# Substitutions in a minibinder against a Prochlorococcus DUF3386 protein

The target was a DUF3386 domain-containing protein from Prochlorococcus, or possibly one domain of it: MSELDCKEIFQKAYEKRYTWNPDFGGYSGKCVFSVNSNSYEGEFFLGKDFKPDIQNIDDQDIVKSISSQLFEVAIHRVKRNFEEIHSKNNFNLIKDSNSGIEMIVSGKSEGDKYRIKNNCINMVYRKIHGTIIEIFVQEFLNTGSGFLSKKYTSQQIDPITFKAKTKKLEYEDTFINIGSKDIWLLNSRFIKYLNENQEEEIQKFIFEDLCLLS

The starting design was a minibinder of 63 residues: SEITEEEKELLFGGYLDLYTDEEIVEYLNDDGYDVSLSELSEDASSESKFRVYSYFMIVLFKP

In silico complex, binder last:
């Protein structure tokens, strides 16, 4: 019986995240954004340059909102070799519970934390200059070639006071498989939060008629 | 040849203002990219800068 090897446990979960193949050329489709009884429709293109191109929507704030979601998707689907990212990191056990194995990083990414359960990363605590990004994942999609997060929360935390800097955002994502290449693309994203009047507000992003670019 | 302030806020979330260009290049090269500071210079194209900053966001947000 070997002892817990936190780096090995993390690496297995890291490598089971769904990512696009390096030769993926991007995609296009229709986009629909809805909030507060308003709805906006257009088309989008997202290529290898990660720069979203939104068309047939005149309101630039709406274009920015849709573009932000597409960009966020793209940056999380890039495959990076574990050794390139974490060769200078060590992973140390904090707690082993029925919620998962929680660990803290020493080295290059000093102070970052993760929690792993069933080869899935279900908690991320990333110290970035000026903020801490805290993510909890409640539900995963098993694509067969990797895991995607279906339901999760995100919140920023002040790195000096350790108090919340932002409202908690609650995400619910759906995905669609395109073609025999096993390419999974975001189909919808619902983002729920409390607005300044303490009322629930939901932003809805729908991406449909998806077509791979070649 | 500039990344707009709107792009910085919307796509990059204000994170570019937290780092110098030298730090960005160092982080990227530590993670296996092959990037030079000249790709972020005033003379570099907006497409080159956007690509490099996008790589930086990948480095920042990968677990």
């Amino acid at each position: 019986m070997s002892e817990l090897d936190c780096k090995e446990i993390f690496q297995k979960a890291y490598e089971k995240r769904y990512t696009w193949n390096p030769d993926f050329g991007g995609y296009s489709g229709k986009c629909v954004f809805s909030v507060n009884s308003n709805s906006y429709e257009g088309e989008f293109f997202l290529g290898k340059d990660f720069k979203p191109d939104i068309q047939n929507i005149d309101d630039q704030d709406i274009v920015k909102s849709i573009s932000s979601q597409l960009f966020e998707v793209a940056i999380h689907r890039v495959k990076r070799n574990f050794e390139e990212i974490h060769s200078k990191n060590n992973f140390n056990l904090i707690k082993d519970s029925n919620s998962g194995i929680e660990m803290i990083v020493s080295g290059k990414s000093e102070g970052d934390k993760y929690r792993i359960k069933n080869n899935c990363i279900n908690m991320v605590y990333r110290k970035i200059h000026g903020t801490i990004i805290e993510i909890f994942v409640q539900e995963f999609l098993n694509t067969g070639s990797g895991f995607l997060s279906k339901k999760y929360t995100s919140q920023q935390i002040d790195p000096i006071t350790f108090k919340a800097k932002t409202k908690k955002l609650e995400y619910e994502d759906t995905f669609i498989n395109i073609g025999s290449k096993d390419i999974w693309l975001l189909n919808s994203r619902f983002i729920k939060y409390l607005n300044e009047n303490q009322e629930e507000e939901i932003q809805k992003f729908i991406f449909e008629d998806l077509c791979l670019l070649s | 040849s500039e990344i707009t302030e709107e792009e910085k806020e919307l796509l990059f979330g204000g994170y570019l203002d937290l780092y110098t260009d030298e730090e960005i290049v160092e982080y990227l090269n530590d993670d296996g990219y092959d990037v030079s500071l000249s790709e972020l210079s005033e003379d570099a194209s907006s497409e080159s800068k956007f690509r490099v900053y996008s790589y930086f966001m990948i480095v920042l947000f990968k677990p």

The site combined a hydrophobic patch (target F50, F71, I75 and V78) with basic residues (K51, K64, R80 and K108) and a stretch of strand and loop carrying R126, I128 and H129. The binder met it mainly with its first and third helices, its loops and its C-terminal tail.

All structures here were computed, and every verdict on binding is a prediction from a modelled interface, not a measurement. Each variant was built from, and compared with, the best design so far, called the incumbent.

## F12Y

Binder F12, in the first helix, rested against target F71. With tyrosine there, predicted affinity was lower, and the starting design remained the incumbent. The variant could not be placed on the target with confidence, so its contacts are unknown. Tyrosine adds only a hydroxyl, which may have been costly to bury beside a hydrophobic patch.

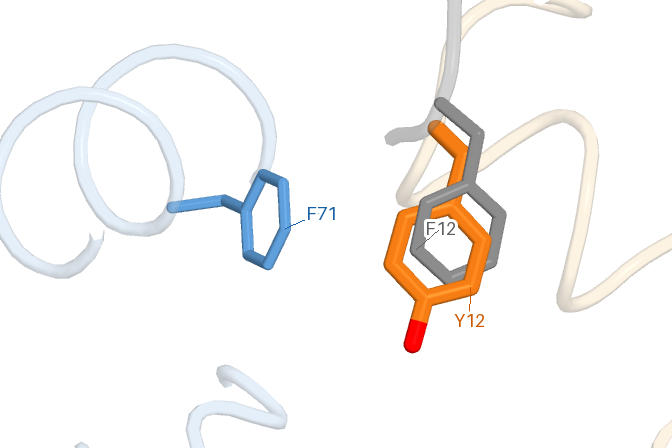
F12Y beside target F71, with the old side chain in gray, the new one in orange and the target in blue. Throughout, dashed lines are the polar contacts of just the one model drawn; the text follows the consensus of the predictions, so the two can differ.

## E6K, F12R and Y33R

Binder E6 touched target K64, F12 touched target F71, and Y33 leaned on and hydrogen-bonded to target R80. Making all three basic was expected to reduce affinity, and the set was dropped. No reliable binding mode emerged. Repulsion from K64 and R80 is plausible, as is the loss of aromatic packing, but the effects could not be separated.

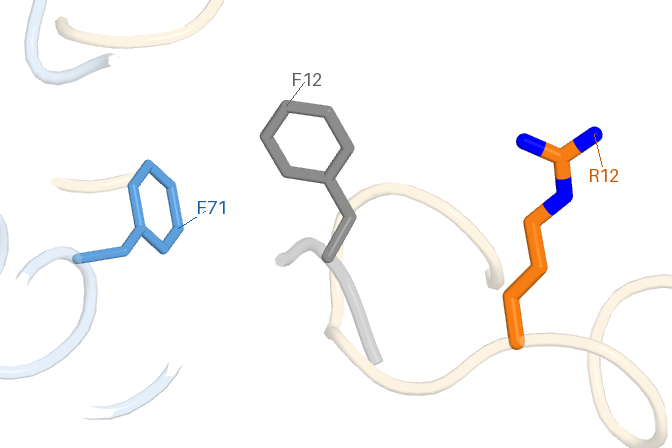
F12R near target F71, with the variant laid onto the earlier design's pose.

## M57W

In the binder's third helix, M57 lay against target F71 and I75. The tryptophan variant was expected to be a weaker binder, so methionine stayed. The modelled placement was uncertain, but a rigid double ring may not fit a space that suits a slender, flexible chain.

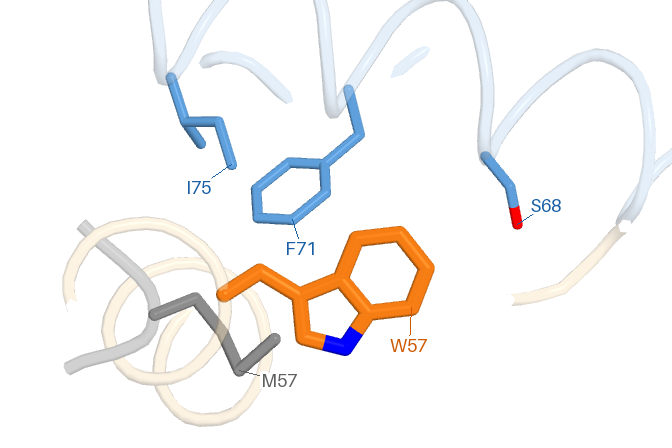
M57W among target S68, F71 and I75.

## L10A, D31N and K62N

Binder L10 touched target K64 and S67, while D31 made a salt bridge to target K108 and a backbone hydrogen bond with R80. In the tail, K62 lay along target R80 and had backbone-mediated hydrogen bonds with V78 and R126. Together the substitutions were expected to enhance affinity greatly, and this variant became the incumbent.

A10 still reached K64, and N31 exchanged the salt bridge for a hydrogen bond. N62 hydrogen-bonded to target R17 and the backbone of I75 and V78, and also engaged H76 and R80. Nearby, binder F61 and P63 gained backbone hydrogen bonds with target H76 and Y14, respectively, although Y33 and P63 gave up some earlier contacts. A short amide that both donates and accepts hydrogen bonds may have seated the tail better, but this comparison could not credit any single substitution.

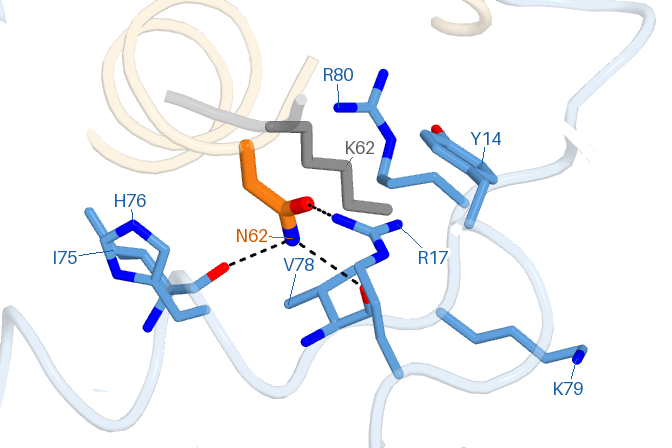
K62N with surrounding target residues, including R17, I75, H76, V78 and R80.

## M57L

In the new incumbent, binder M57 contacted target F71. Predicted affinity was far lower with leucine, which was not kept. There was no trustworthy pose to inspect. Since leucine and tryptophan are both hydrophobic, the position probably depended on shape, with unbranched methionine fitting where neither a branched chain nor a large ring could.

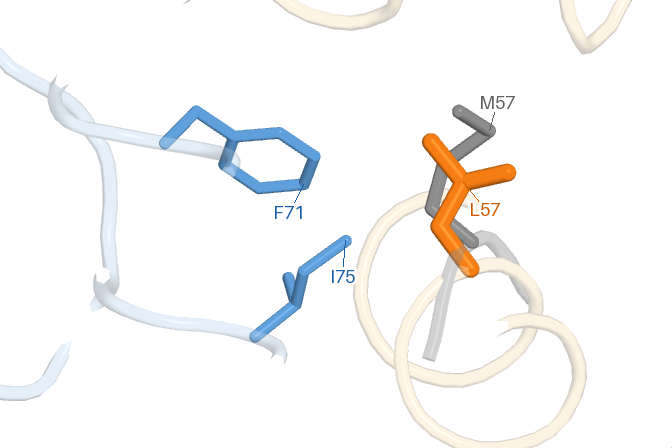
M57L next to target F71 and I75.

## S54T

Binder S54, about a helical turn from M57, also touched target F71. The threonine variant was expected to be a stronger binder and took over as the incumbent. T54 kept the F71 contact and reached target F50 as well. Its extra methyl group probably filled a little space beside the two rings.

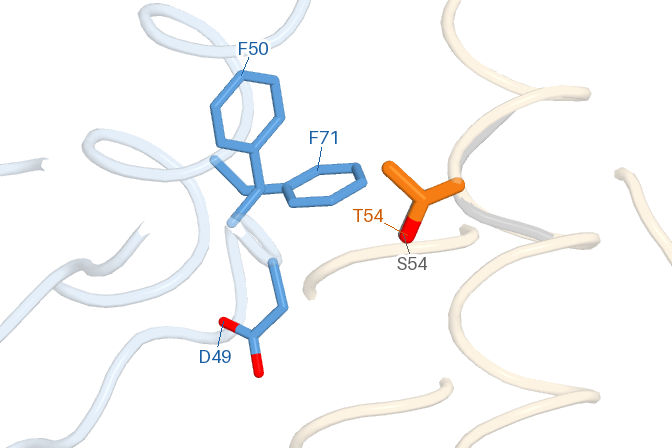
S54T with target D49, F50 and F71.

## E6D, A10E and F50Y

Binder E6 grazed target Q60 and K64, A10 touched K64, and binder F50 lay against the target's own F50 and K51. The combination was expected to reduce affinity and was set aside.

D6 formed a salt bridge with K64, E10 stayed against that lysine, and Y50 added a hydrogen bond to the backbone of target F50. However, binder E9 lost its salt bridge to K64, and binder V59 lost a backbone hydrogen bond with target R126. The new polar contacts may have merely replaced old ones while costing more to strip of water.

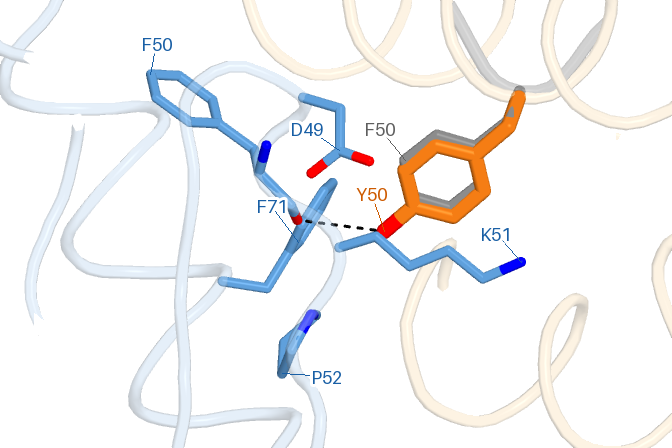
Binder F50Y with target D49, F50, K51, P52 and F71.

## E2K

Near the binder's N-terminus, E2 had a backbone hydrogen bond with target K51. Reversing its charge left predicted affinity about the same, and the incumbent stood. K2 made no lasting contact, binder E7 gained a salt bridge to K51, and binder Y19 lost its hydrogen bond to the backbone of target H129. These shifts may have cancelled, or each may have mattered little.

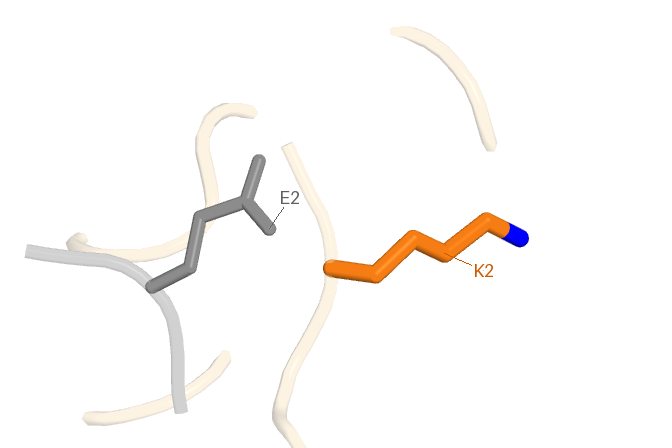
E2K, with the old binder laid onto the new pose and no target residue close enough to draw.

## E7D

Binder E7 only brushed target K51 and P52. Shortening it to aspartate was expected to leave affinity essentially unchanged, so E7 was retained. D7 did form a salt bridge with K51. Such pairs often contribute little when water competes for both charges, which may have been the case here.

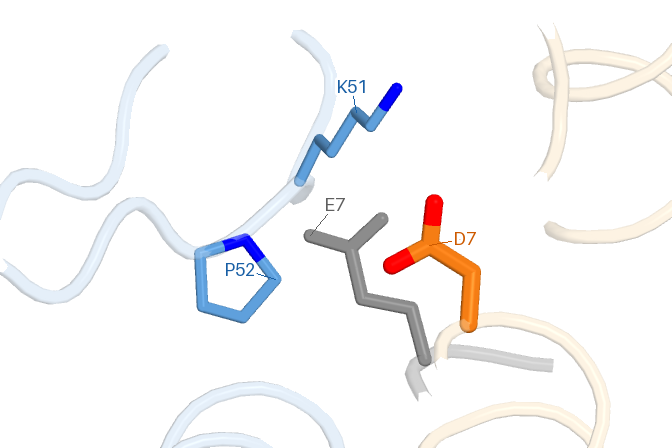
E7D beside target K51 and P52.

## F12R, F50L and I58L

Binder F12 contacted target F71, binder F50 met target F50 and K51, and binder I58 nestled against target I75, V78 and R80. This variant was expected to be a much weaker binder and was discarded. It yielded no dependable pose. Losing two aromatic rings, adding a charge and moving a side-chain branch could each have disturbed hydrophobic packing. F12R had now appeared in two unfavorable sets, but never alone.

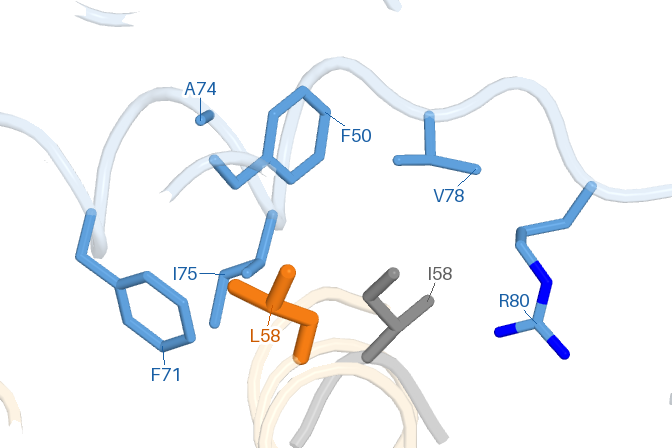
I58L near target F50, F71, I75, V78 and R80, with the variant laid onto the earlier design's pose.

## L18F

L18, in a binder loop, sat against target H129. Predicted affinity was similar with phenylalanine, and leucine stayed. F18 touched the same histidine, while neighboring Y19 lost its hydrogen bond to the H129 backbone. The larger ring apparently found nothing more to grip.

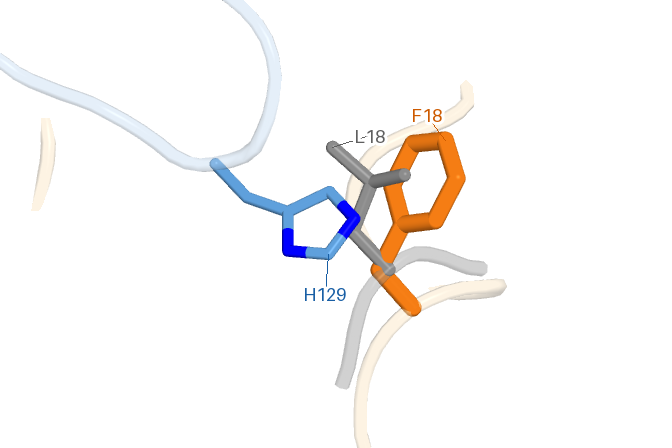
L18F against target H129.

## N31D

In the binder's second helix, N31 hydrogen-bonded to target K108 and had a backbone hydrogen bond with R80. Returning it to aspartate was expected to enhance affinity, and this variant became the incumbent.

D31 formed salt bridges with both R80 and K108 and touched target I85, while binder I58 gained a backbone hydrogen bond with R80. A carboxylate probably suited the two positive charges better than a neutral amide. This suggests that the earlier triple substitution had advanced despite D31N: a favorable set can carry an unfavorable member.

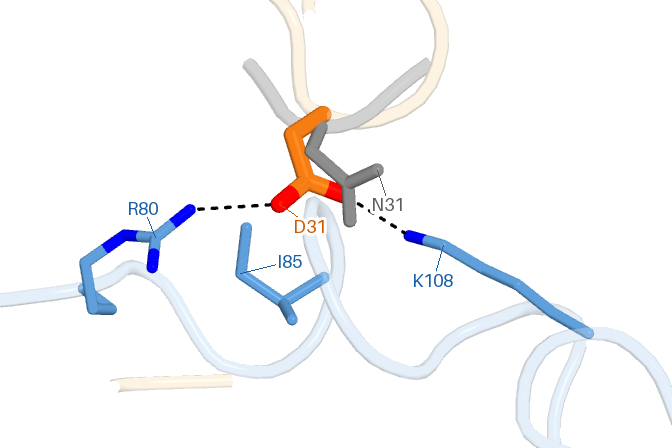
N31D with target R80, I85 and K108.

## D31I

Binder D31, now bridging target R80 and K108 and touching I85, was changed to isoleucine. Predicted affinity was lower, so aspartate was kept. I31 made only glancing contact with those residues and target E84. Binder D30 picked up a salt bridge to K108, while L18 and Y19 lost hydrogen bonds with target H129. As with asparagine, the likely problem was the missing charge at position 31, for which D30 seemed unable to compensate.

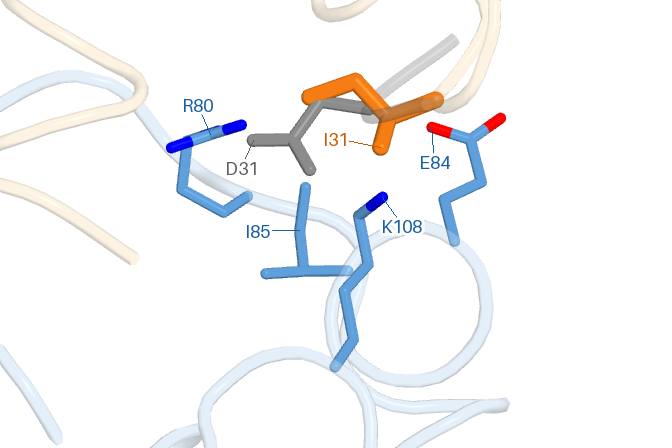
D31I among target R80, E84, I85 and K108.

## L11N

Binder L11, in the first helix, touched target P52, S67 and F71. The asparagine variant was expected to be a weaker binder and was not carried forward. N11 kept only the F71 contact, and binder L18 lost its backbone hydrogen bond with target H129. Although similar in size, a polar amide was probably a poor match for proline and phenylalanine rings.

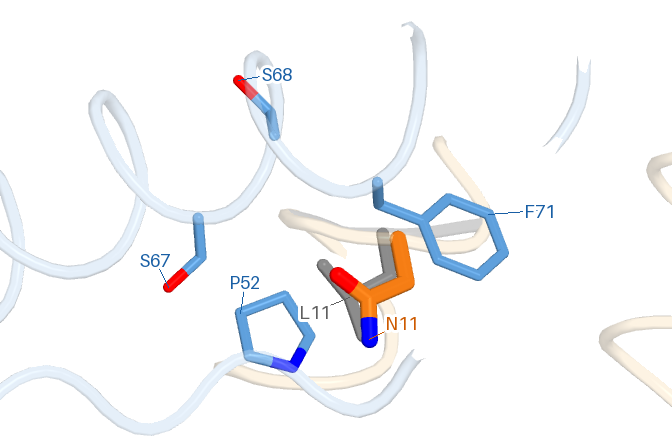
L11N with target P52, S67, S68 and F71.

## E23A

E23, in the binder's second helix, had only marginal contact with target H129. Alanine was expected to bind about equally well, and the incumbent was unchanged. A23 had no persistent partner. Binder A10 gained a backbone hydrogen bond with target S68, while binder Y15, L18 and V59 lost hydrogen bonds with target Q156, H129 and R126, respectively. The glutamate seemed dispensable, and those bonds evidently could shift with little net effect.

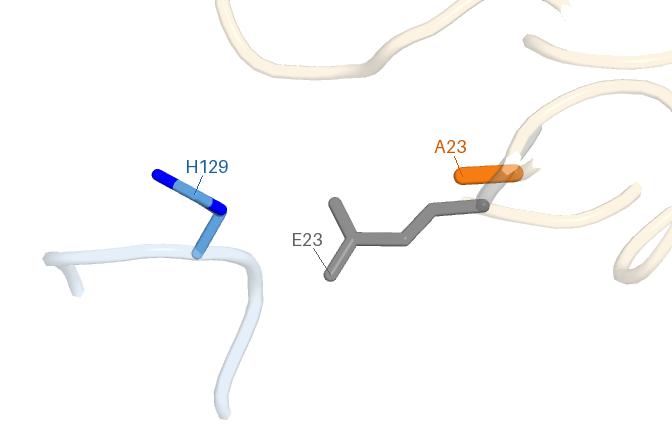
E23A near target H129.

## E2D, Y33R and L60F

Binder E2 and Y33 lightly touched target K51 and R80, respectively. Binder L60 lay against target I128 and shared a backbone hydrogen bond with R126. Predicted affinity was much lower for this variant, and none of its substitutions was kept.

D2 had no stable contact, F60 preserved the leucine's contacts, and R33 brought a positive charge close to R80. Binder I58 gained contact with target F50, but binder Y15, D31 and V59 lost contacts with target I128, I85 and R126, respectively. Repulsion between the arginines is a plausible cause, though Y33R was never tested alone.

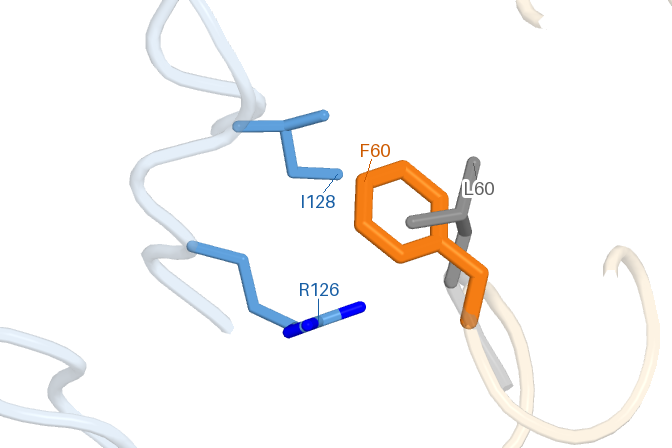
L60F beside target R126 and I128.

## L11Q, Y19H and V59Y

Binder L11 contacted target P52, S67 and F71. Binder Y19 touched target H129 and hydrogen-bonded to its backbone, and V59 had a backbone hydrogen bond with target R126. The three substitutions were expected to reduce affinity sharply, leaving the incumbent in place.

Q11 no longer reached S67, H19 still touched and hydrogen-bonded to H129, and Y59 merely skimmed target R80. Binder Y15 and L18 also lost hydrogen bonds. A penalty for polarity at position 11 would agree with L11N, but these modest contact changes did not explain the size of the drop.

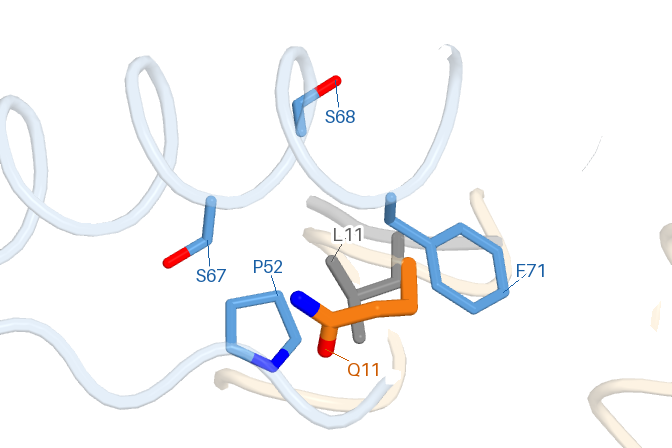
L11Q with target P52, S67, S68 and F71.

## The final design

The best design overall was the incumbent established by N31D: SEITEEEKEALFGGYLDLYTDEEIVEYLNDDGYDVSLSELSEDASSESKFRVYTYFMIVLFNP

It differed from the start by L10A, S54T and K62N, with position 31 back at aspartate. It was expected to be a much stronger binder than the starting design, and its interface was modelled with confidence.

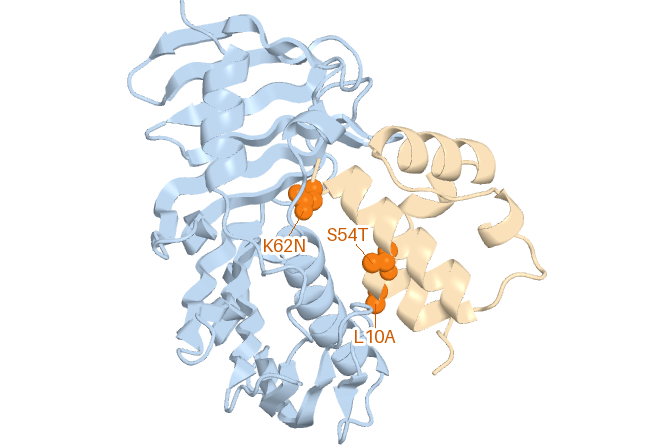
The whole final complex, with the target in pale blue, the binder in pale orange and the side chains that differ from the start as orange spheres.

## What this target wants from a binder

The predictions favored closely fitted nonpolar side chains around target F71: leucine at binder position 11, phenylalanine at 12, methionine at 57 and the added methyl of threonine at 54. Binder F50 and I58 extended this hydrophobic face, although neither was changed alone.

Among polar contacts, they favored aspartate at binder position 31, paired with target R80 and K108. They also favored asparagine at 62, hydrogen-bonded to target R17 and nearby backbone, together with alanine at 10; the contributions of those two were never separated. Binder positions 2, 7, 18 and 23 tolerated the single substitutions tried.

The predictions disfavored added polarity at binder positions 11 and 12, branching or bulk at 57 and loss of the negative charge at 31. Less certainly, they disfavored a positive charge at 33, next to target R80. An extra salt bridge or hydrogen bond did not by itself ensure higher predicted affinity.